A nanobody against a translation elongation factor-like protein from Anaerolineaceae

A surface built mostly from loops and short stretches of strand poses a mixed chemical problem. At this site on a translation elongation factor-like protein from Anaerolineaceae, aliphatic side chains lie among amides, hydroxyls and charged groups. A binder has to cover the nonpolar atoms while leaving each polar group either a partner or access to water.

The target sequence, possibly a single domain of the protein, is: MEGKKVGEVVHYYDRISVAVIDVRGALKIGDTVHFLGHGSDFQQSISSMQIENEPILQANLGDMIALKTIKPVKRGTTLYVITD

The starting nanobody is: QVQLVESGGGLVQAGGSLRLSCAASGFTLSKSVMHWYRQAPGKEREWVAAIYWKTGSTHYADSVKGRFTISRDNAKNTVYLQMNSLKPEDTAVYYCNVEPPNERYPFLNYWGQGTQVTVSS

Backbone model:
């Protein structure tokens, strides 16, 4: 795996395409993330993240964030930040 | 009513500088994130920079880091993008975007109409 693990999906709101992520490593606007596991295997750029309906630019270990996804994801799906 | 109006675009030679402005009205900026995006002909719109209004904290796309600076003027409700060392590949329509906090409609955001930047070699 070429990326660094940064979190895990703990809930998904299907109607609005929003995943709730338990963050375990640094994640910021502009990163490319890879959703992997439980039937998911896709990448997307991050241009928006929120905590409790407030937009944020950076998330760190221990944050519980919301993230719009381009495809549905299931609870337990792992997020990786793709690094060079 | 939310309005974002970009200005400051134009034609500039490679290596030159421009400063874009985005005047915001119709909402409270505190706890909002303001963004600049750009879209070159035939390409998808790409994120360029962001600023968290309250603290002034900023982030940049790798392609512009070190050359572009996003900033704000609280008194004028205006966001700026200072673009230095411009390259032909920076040619695009630049859009201002605001993401205010919203408990009812998460990820609500608004777009300006854009301003053209053309960098000639």
């Amino acid at each position: 795996m070429e990326g660094k693990k940064v979190g895990e999906v703990v809930h998904y709101y299907d109607r609005i395409s929003v995943a709730v992520i338990d963050v375990r490593g640094a994640l910021k606007i502009g990163d490319t993330v890879h959703f992997l596991g439980h039937g998911s295997d896709f990448q997307q750029s991050i241009s928006s993240m929120q905590i409790e309906n407030e937009p944020i630019l950076q998330a760190n270990l221990g944050d519980m964030i919301a993230l719009k996804t381009i495809k549905p994801v299931k609870r337990g799906t792992t997020l990786y930040v793709i690094t060079d | 009513q939310v309005q974002l109006v970009e200005s400051g675009g134009g034609l500039v030679q490679a290596g030159g500088s421009l400063r874009l402005s985005c005047a915001a009205s119709g909402f409270t900026l505190s706890k909002s994130v303001m963004h600049w995006y750009r879209q070159a002909p035939g390409k998808e719109r790409e994120w360029v920079a962001a600023i968290y209004w309250k603290t002034g904290s900023t982030h940049y796309a790798d392609s512009v880091k070190g050359r572009f600076t996003i900033s704000r003027d609280n008194a004028k409700n205006t966001v700026y993008l200072q673009m230095n060392s411009l390259k032909p590949e920076d040619t695009a329509v630049y859009y201002c975007n605001v993401e205010p906090p919203n408990e009812r409609y998460p990820f609500l955001n608004y777009w300006g109409q854009g301003t053209q930047v053309t960098v000639s070699s």

Residues are numbered sequentially along each chain, without an antibody numbering scheme. All structures and outcomes here come from computational prediction rather than measurement, and real binding may differ. Each step is compared with the parent sequence, meaning the best design up to that point.

Step 1. V33S/E99T changes two binder residues together. V33 in CDR1 rests on target P55 and L57, while E99 in CDR3 hydrogen-bonds to target S48 and Q50 and also touches P55. The variant is predicted to be a weaker binder than the parent sequence and is dropped. It has no reliably modelled position on the target. Lost nonpolar cover, shorter polar reach or both could be responsible.

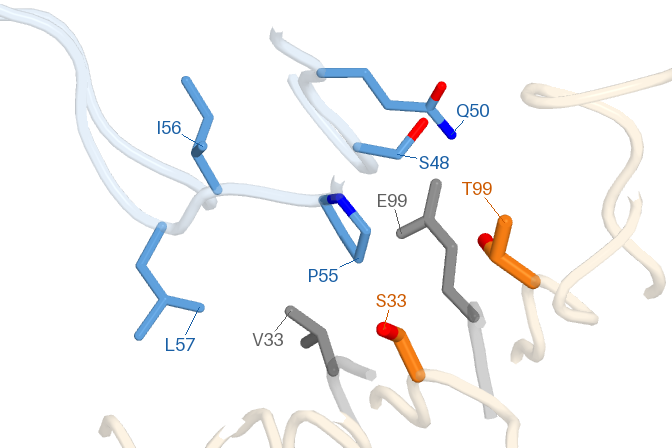
V33S/E99T beside target S48, Q50, P55 and L57, with old side chains in gray, new ones in orange and target residues in blue. Each close-up shows one of several predicted models, with close polar atoms joined by dashes; the text counts only contacts that most of the models share.

Step 2. The binder is altered by P101Y, replacing a CDR3 proline that lies against target E54 and P55. Its predicted grip tightens, and the variant becomes the parent sequence. The tyrosine lies against target N53 and E54. Binder Y52 gains a hydrogen bond to target E54, and the backbones of binder N102 and E103 bond to target N53, replacing a backbone-to-backbone bond from N102. Binder K31 loses its salt bridge to target E54, and binder E99 its bond to target Q50. Release from proline's backbone constraint may matter more than the ring itself.

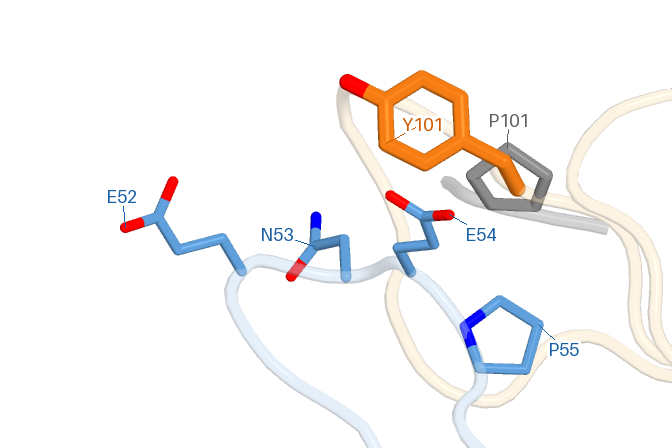
P101Y with target E52, N53, E54 and P55.

Step 3. T55G removes a CDR2 side chain that has no lasting contact with the target. The computed effect on binding is neutral, and the parent sequence stands. Glycine finds no partner either, as might be expected outside the interface.

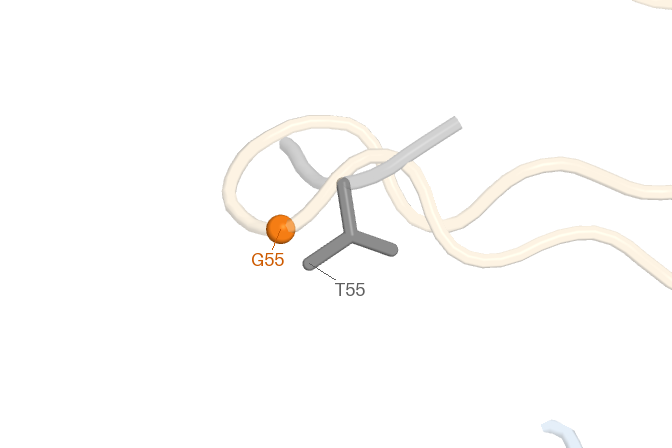
T55G, with no target residue near enough to draw.

Step 4. Y52N replaces a CDR2 tyrosine that hydrogen-bonds to target E54 and leans on target L57. This variant is predicted to bind more strongly than the parent sequence and takes its place. Asparagine keeps the L57 contact, and binder K54 forms a salt bridge with target E54. Binder P106 eases off target N53, and the backbone of binder F107 loses a bond to target Q50. The smaller residue plausibly frees the target's carboxylate to pair with the lysine.

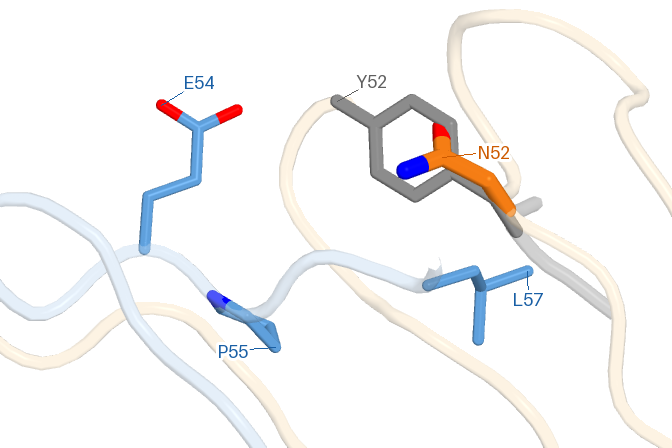
Y52N with target E54, P55 and L57.

Step 5. The change I51V shortens a CDR2 residue that only grazes target L57. The modelled grip stays about as it was, and isoleucine is retained. Valine makes the same glancing contact, so the missing carbon appears to contribute little.

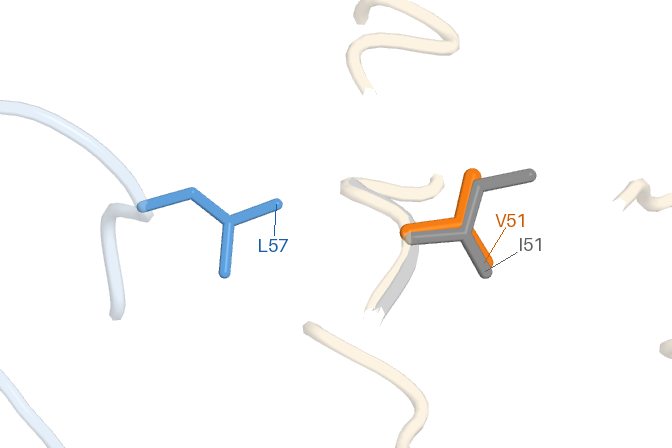
I51V beside target L57.

Step 6. F107E puts a carboxylate in place of the CDR3 phenylalanine, which nestles among target V18, S48, M49, Q50, A66, L67 and K68. The predicted effect is strongly unfavorable for binding, and the change is discarded. No dependable bound arrangement emerges. Glutamate probably cannot replace the ring's broad nonpolar surface, and its charge would be costly to remove from water.

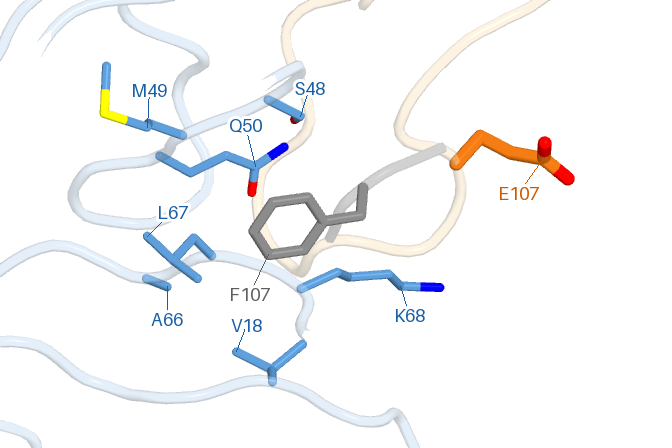
F107E, overlaid on the parent's pose, among target V18, M49, Q50, A66 and L67.

Step 7. N102Q lengthens a CDR3 residue that bonds to target N53 through its backbone. The variant is expected to bind more weakly than the parent sequence, so asparagine stays. The backbone bond survives, and binder E99 regains its bond to target Q50. These contacts do not explain the decline.

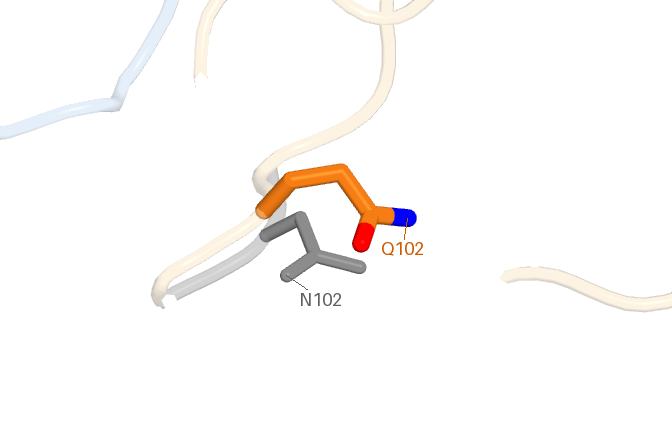
N102Q, with no target residue within drawing range.

Step 8. The binder receives K31R/F107V. K31 in CDR1 touches target E54, and F107 occupies the target patch around V18, M49 and A66. The predicted grip loosens greatly, and neither change is kept. The variant cannot be placed on the target with confidence. In view of step 6, the likelier cause is that valine is too small to stand in for the ring, although the arginine may contribute.

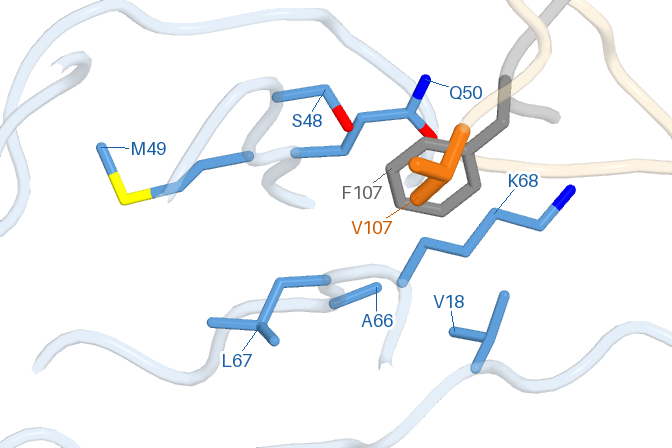
F107V among target V18, S48, M49, Q50, A66, L67 and K68.

Step 9. Y101K exchanges the CDR3 tyrosine lying on target N53 and E54 for a flexible cation. The computed effect is roughly neutral, and tyrosine remains. Lysine touches the same residues. The backbone bonds from binder N102 and E103 to target N53 disappear, while binder E99 bonds to target Q50. An aromatic ring therefore seems dispensable here.

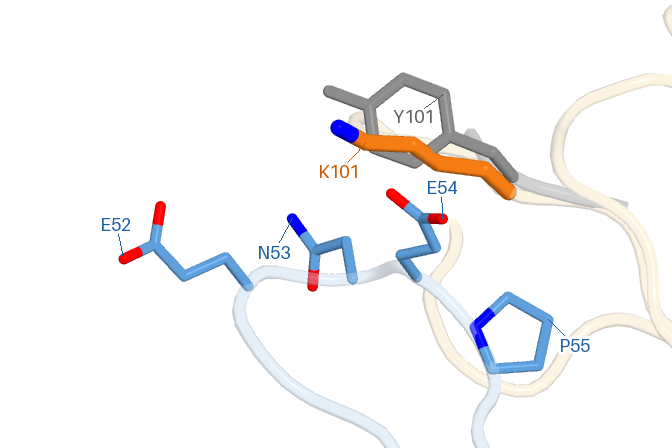
Y101K with target E52, N53, E54 and P55.

Step 10. S57Y enlarges a CDR2 serine that just brushes target L57. The variant is a weaker predicted binder than the parent sequence and is set aside. Tyrosine makes no better contact with L57, and binder A50 loses its hold on that leucine, although binder E99 gains a bond to target Q50. The ring may disturb neighboring packing while adding little of its own.

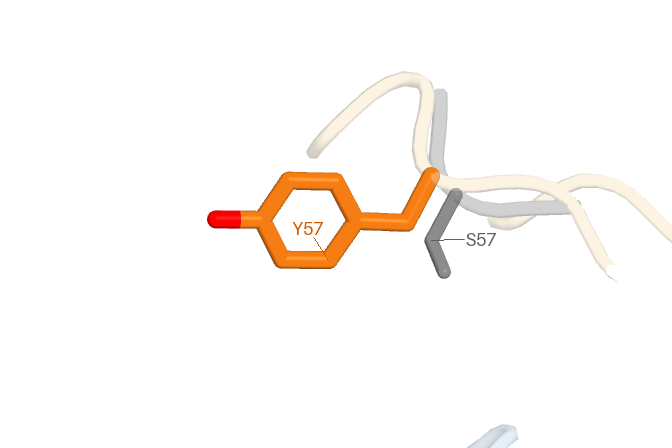
S57Y, with no target residue close enough to show.

Step 11. The binder is altered by P106Y, at a CDR3 proline in light contact with target I16, Q50 and N53. Its modelled grip loosens, and proline is retained. The tyrosine does settle against target V18, N53 and A66, so added contact is no guarantee of improvement. Proline may help shape the loop that presents the adjacent F107.

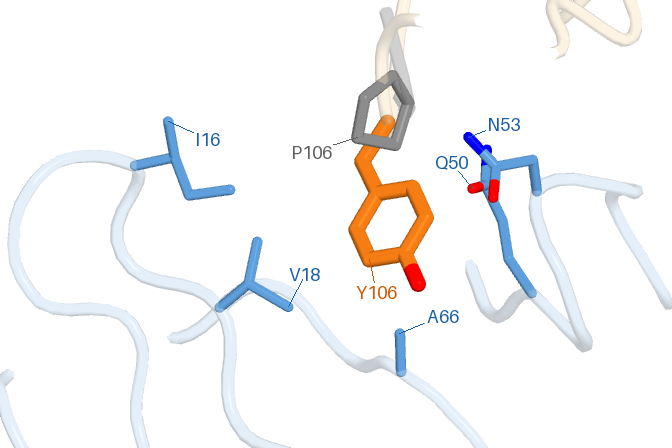
P106Y with target I16, V18, Q50, N53 and A66.

Step 12. P100Y replaces another CDR3 proline, one that scarcely reaches target P55. The expected effect on binding is strongly unfavorable, and the parent sequence stands. The prediction yields no trustworthy complex. So slight a contact cannot readily account for this, which suggests that the proline supports the loop's conformation or that tyrosine does not fit.

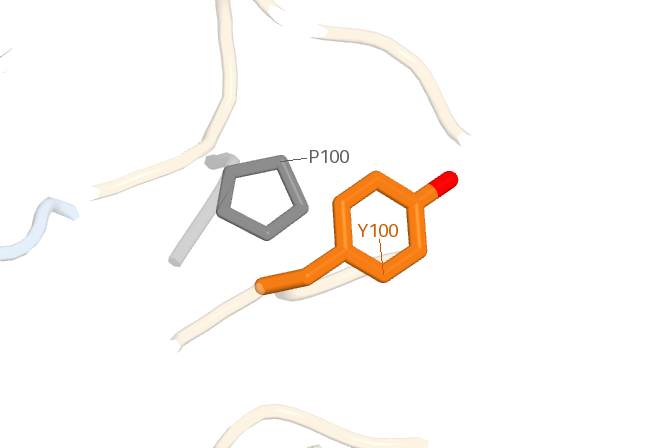
P100Y, with no target residue near enough to appear.

Step 13. N52Q extends the CDR2 amide that rests on target L57. In predicted binding the variant is much the same as the parent sequence, and it is not adopted. Glutamine keeps the leucine contact and adds a hydrogen bond to the backbone of target P55. The cost of ordering and desolvating a longer side chain may cancel that gain.

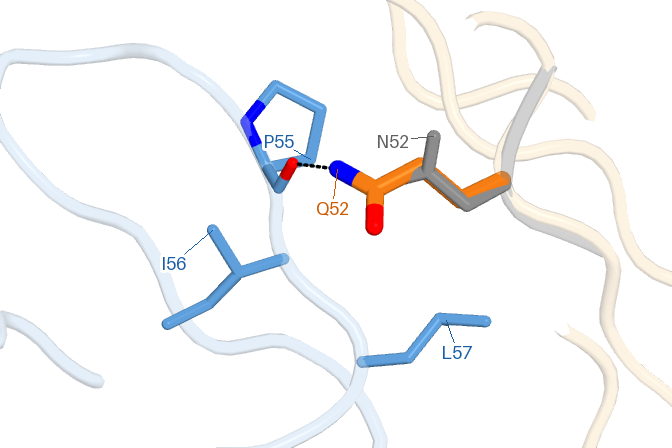
N52Q with target P55, I56 and L57.

Step 14. The binder receives A50F/E99L. A50 in CDR2 sits against target L57, while E99 hydrogen-bonds to target S48 and lies along S48 and P55. The computed grip is greatly loosened, and both changes are dropped. No binding geometry is predicted with confidence. Phenylalanine may crowd the target's leucine, and a leucine side chain at binder position 99 cannot hydrogen-bond, but the two effects cannot be separated.

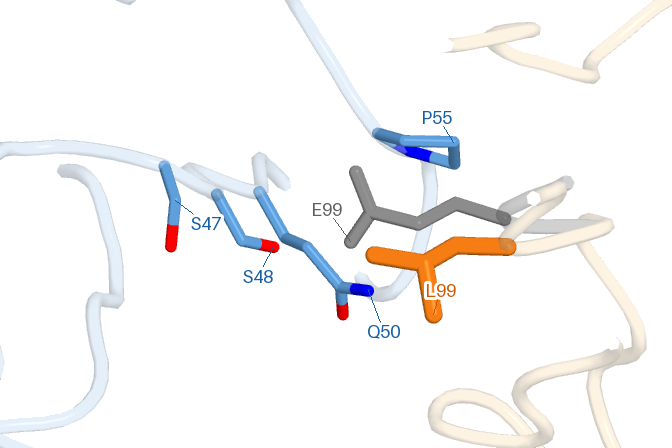
E99L, overlaid on the parent's pose, with target S47, S48, Q50 and P55.

Step 15. Y101E introduces an acid where the CDR3 tyrosine meets target N53 and E54. The predicted effect is unfavorable, and tyrosine stays. The glutamate touches target E54, bringing like charges together. Binder N102 and E103 lose their backbone bonds to target N53, and binder E99 gains a bond to target Q50. Lysine caused those same shifts without penalty, so repulsion is the likelier explanation.

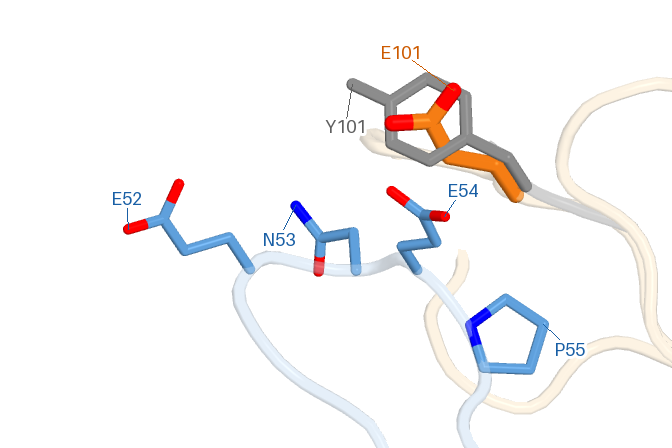
Y101E with target E52, N53, E54 and P55.

Step 16. N52S/Y101A trims the CDR2 residue on target L57 and the CDR3 residue on target N53 and E54. The variant is predicted to bind about as well as the parent sequence, which is kept. Serine still touches L57, alanine still touches E54, and binder N102 returns to a backbone-to-backbone bond with target N53. Unless the changes offset each other, neither position needs a large side chain.

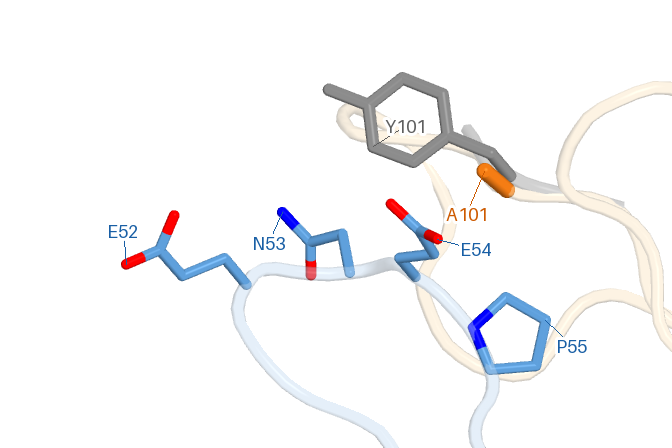
Y101A with target E52, N53, E54 and P55.

Step 17. The change F107Q substitutes a neutral amide for the CDR3 ring held between target V18, S48 to Q50, and A66 to K68. The predicted grip loosens sharply, and phenylalanine is retained. The binder's placement becomes uncertain. Since glutamine carries no charge, the common cause at this position appears to be loss of the large nonpolar ring.

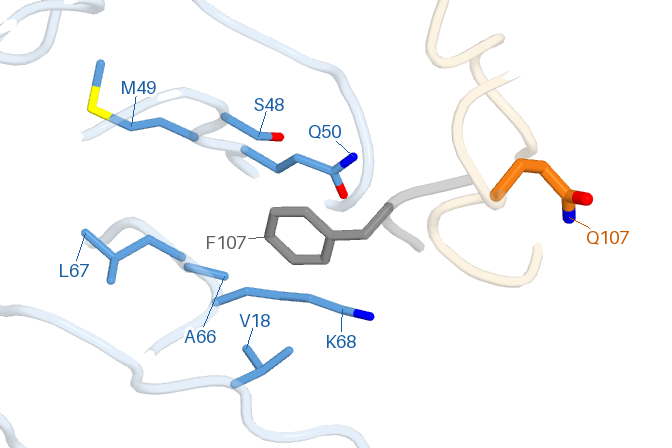
F107Q, overlaid on the parent's pose, among target V18, M49, Q50, A66 and L67.

Step 18. A50S adds a hydroxyl to the CDR2 alanine that sits against target L57. The computed effect is favorable for binding, and the change enters the parent sequence. Serine preserves the leucine contact, and binder H59 now meets target I29. No new hydrogen bond appears, so a subtle reseating of CDR2 is a possible reason.

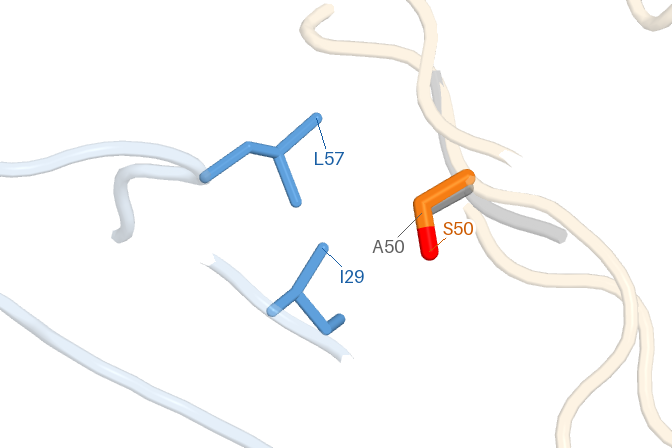
A50S with target I29 and L57.

Step 19. S57V/E103K alters the CDR2 serine that brushes target L57 and the CDR3 glutamate whose backbone bonds to target N53. The variant is predicted to be a stronger binder than the parent sequence, and both changes are carried forward. Valine lightly touches target L57 and Q58, and lysine keeps the backbone bond. The charge reversal may suit a target loop bearing E52 and E54, but the contacts change little and neither substitution can be credited alone.

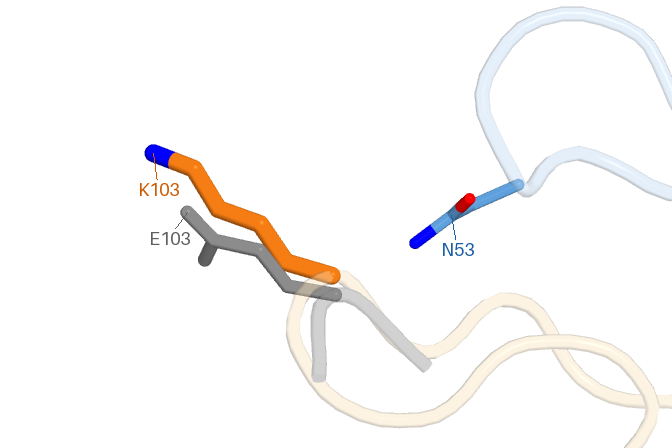
E103K beside target N53.

The best design overall carries A50S/Y52N/S57V/P101Y/E103K. It is predicted to bind far better than the starting nanobody, and its interface is modelled with confidence. Its sequence is: QVQLVESGGGLVQAGGSLRLSCAASGFTLSKSVMHWYRQAPGKEREWVASINWKTGVTHYADSVKGRFTISRDNAKNTVYLQMNSLKPEDTAVYYCNVEPYNKRYPFLNYWGQGTQVTVSS

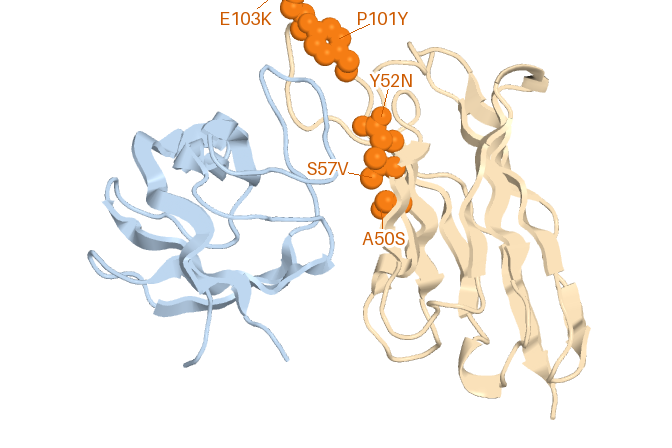
The whole final complex, with the target in pale blue, the binder in pale orange and side chains that differ from the start as orange spheres.

The predictions most clearly favor a large nonpolar ring at binder position 107, where phenylalanine covers the target patch around V18, M49, A66 and L67. Every variant with an acid, an amide or a smaller aliphatic group there fares far worse. They also favor keeping the CDR3 prolines at 100 and 106 over tyrosine, and asparagine over glutamine at 102. Binder E99, bonded to target S48, and binder V33, on target P55 to L57, look worth preserving, although the evidence comes only from paired changes.

Around target L57, the predictions favor modest side chains: serine at binder position 50 and a polar residue smaller than tyrosine at 52. Valine is accommodated at 57, whereas tyrosine is disfavored. Binder W47 and H59 extend the modelled interface around target I29, but their preferences are untested.

Along the target's acidic loop, the favored design offers backbone hydrogen bonds to target N53 and a salt bridge from binder K54 to target E54. Binder position 101 accepts tyrosine, lysine and apparently alanine, while proline and glutamate are less suitable. Overall, the predictions favor an intact aromatic anchor and compact packing around the target's L57, with no added negative charge beside its E54.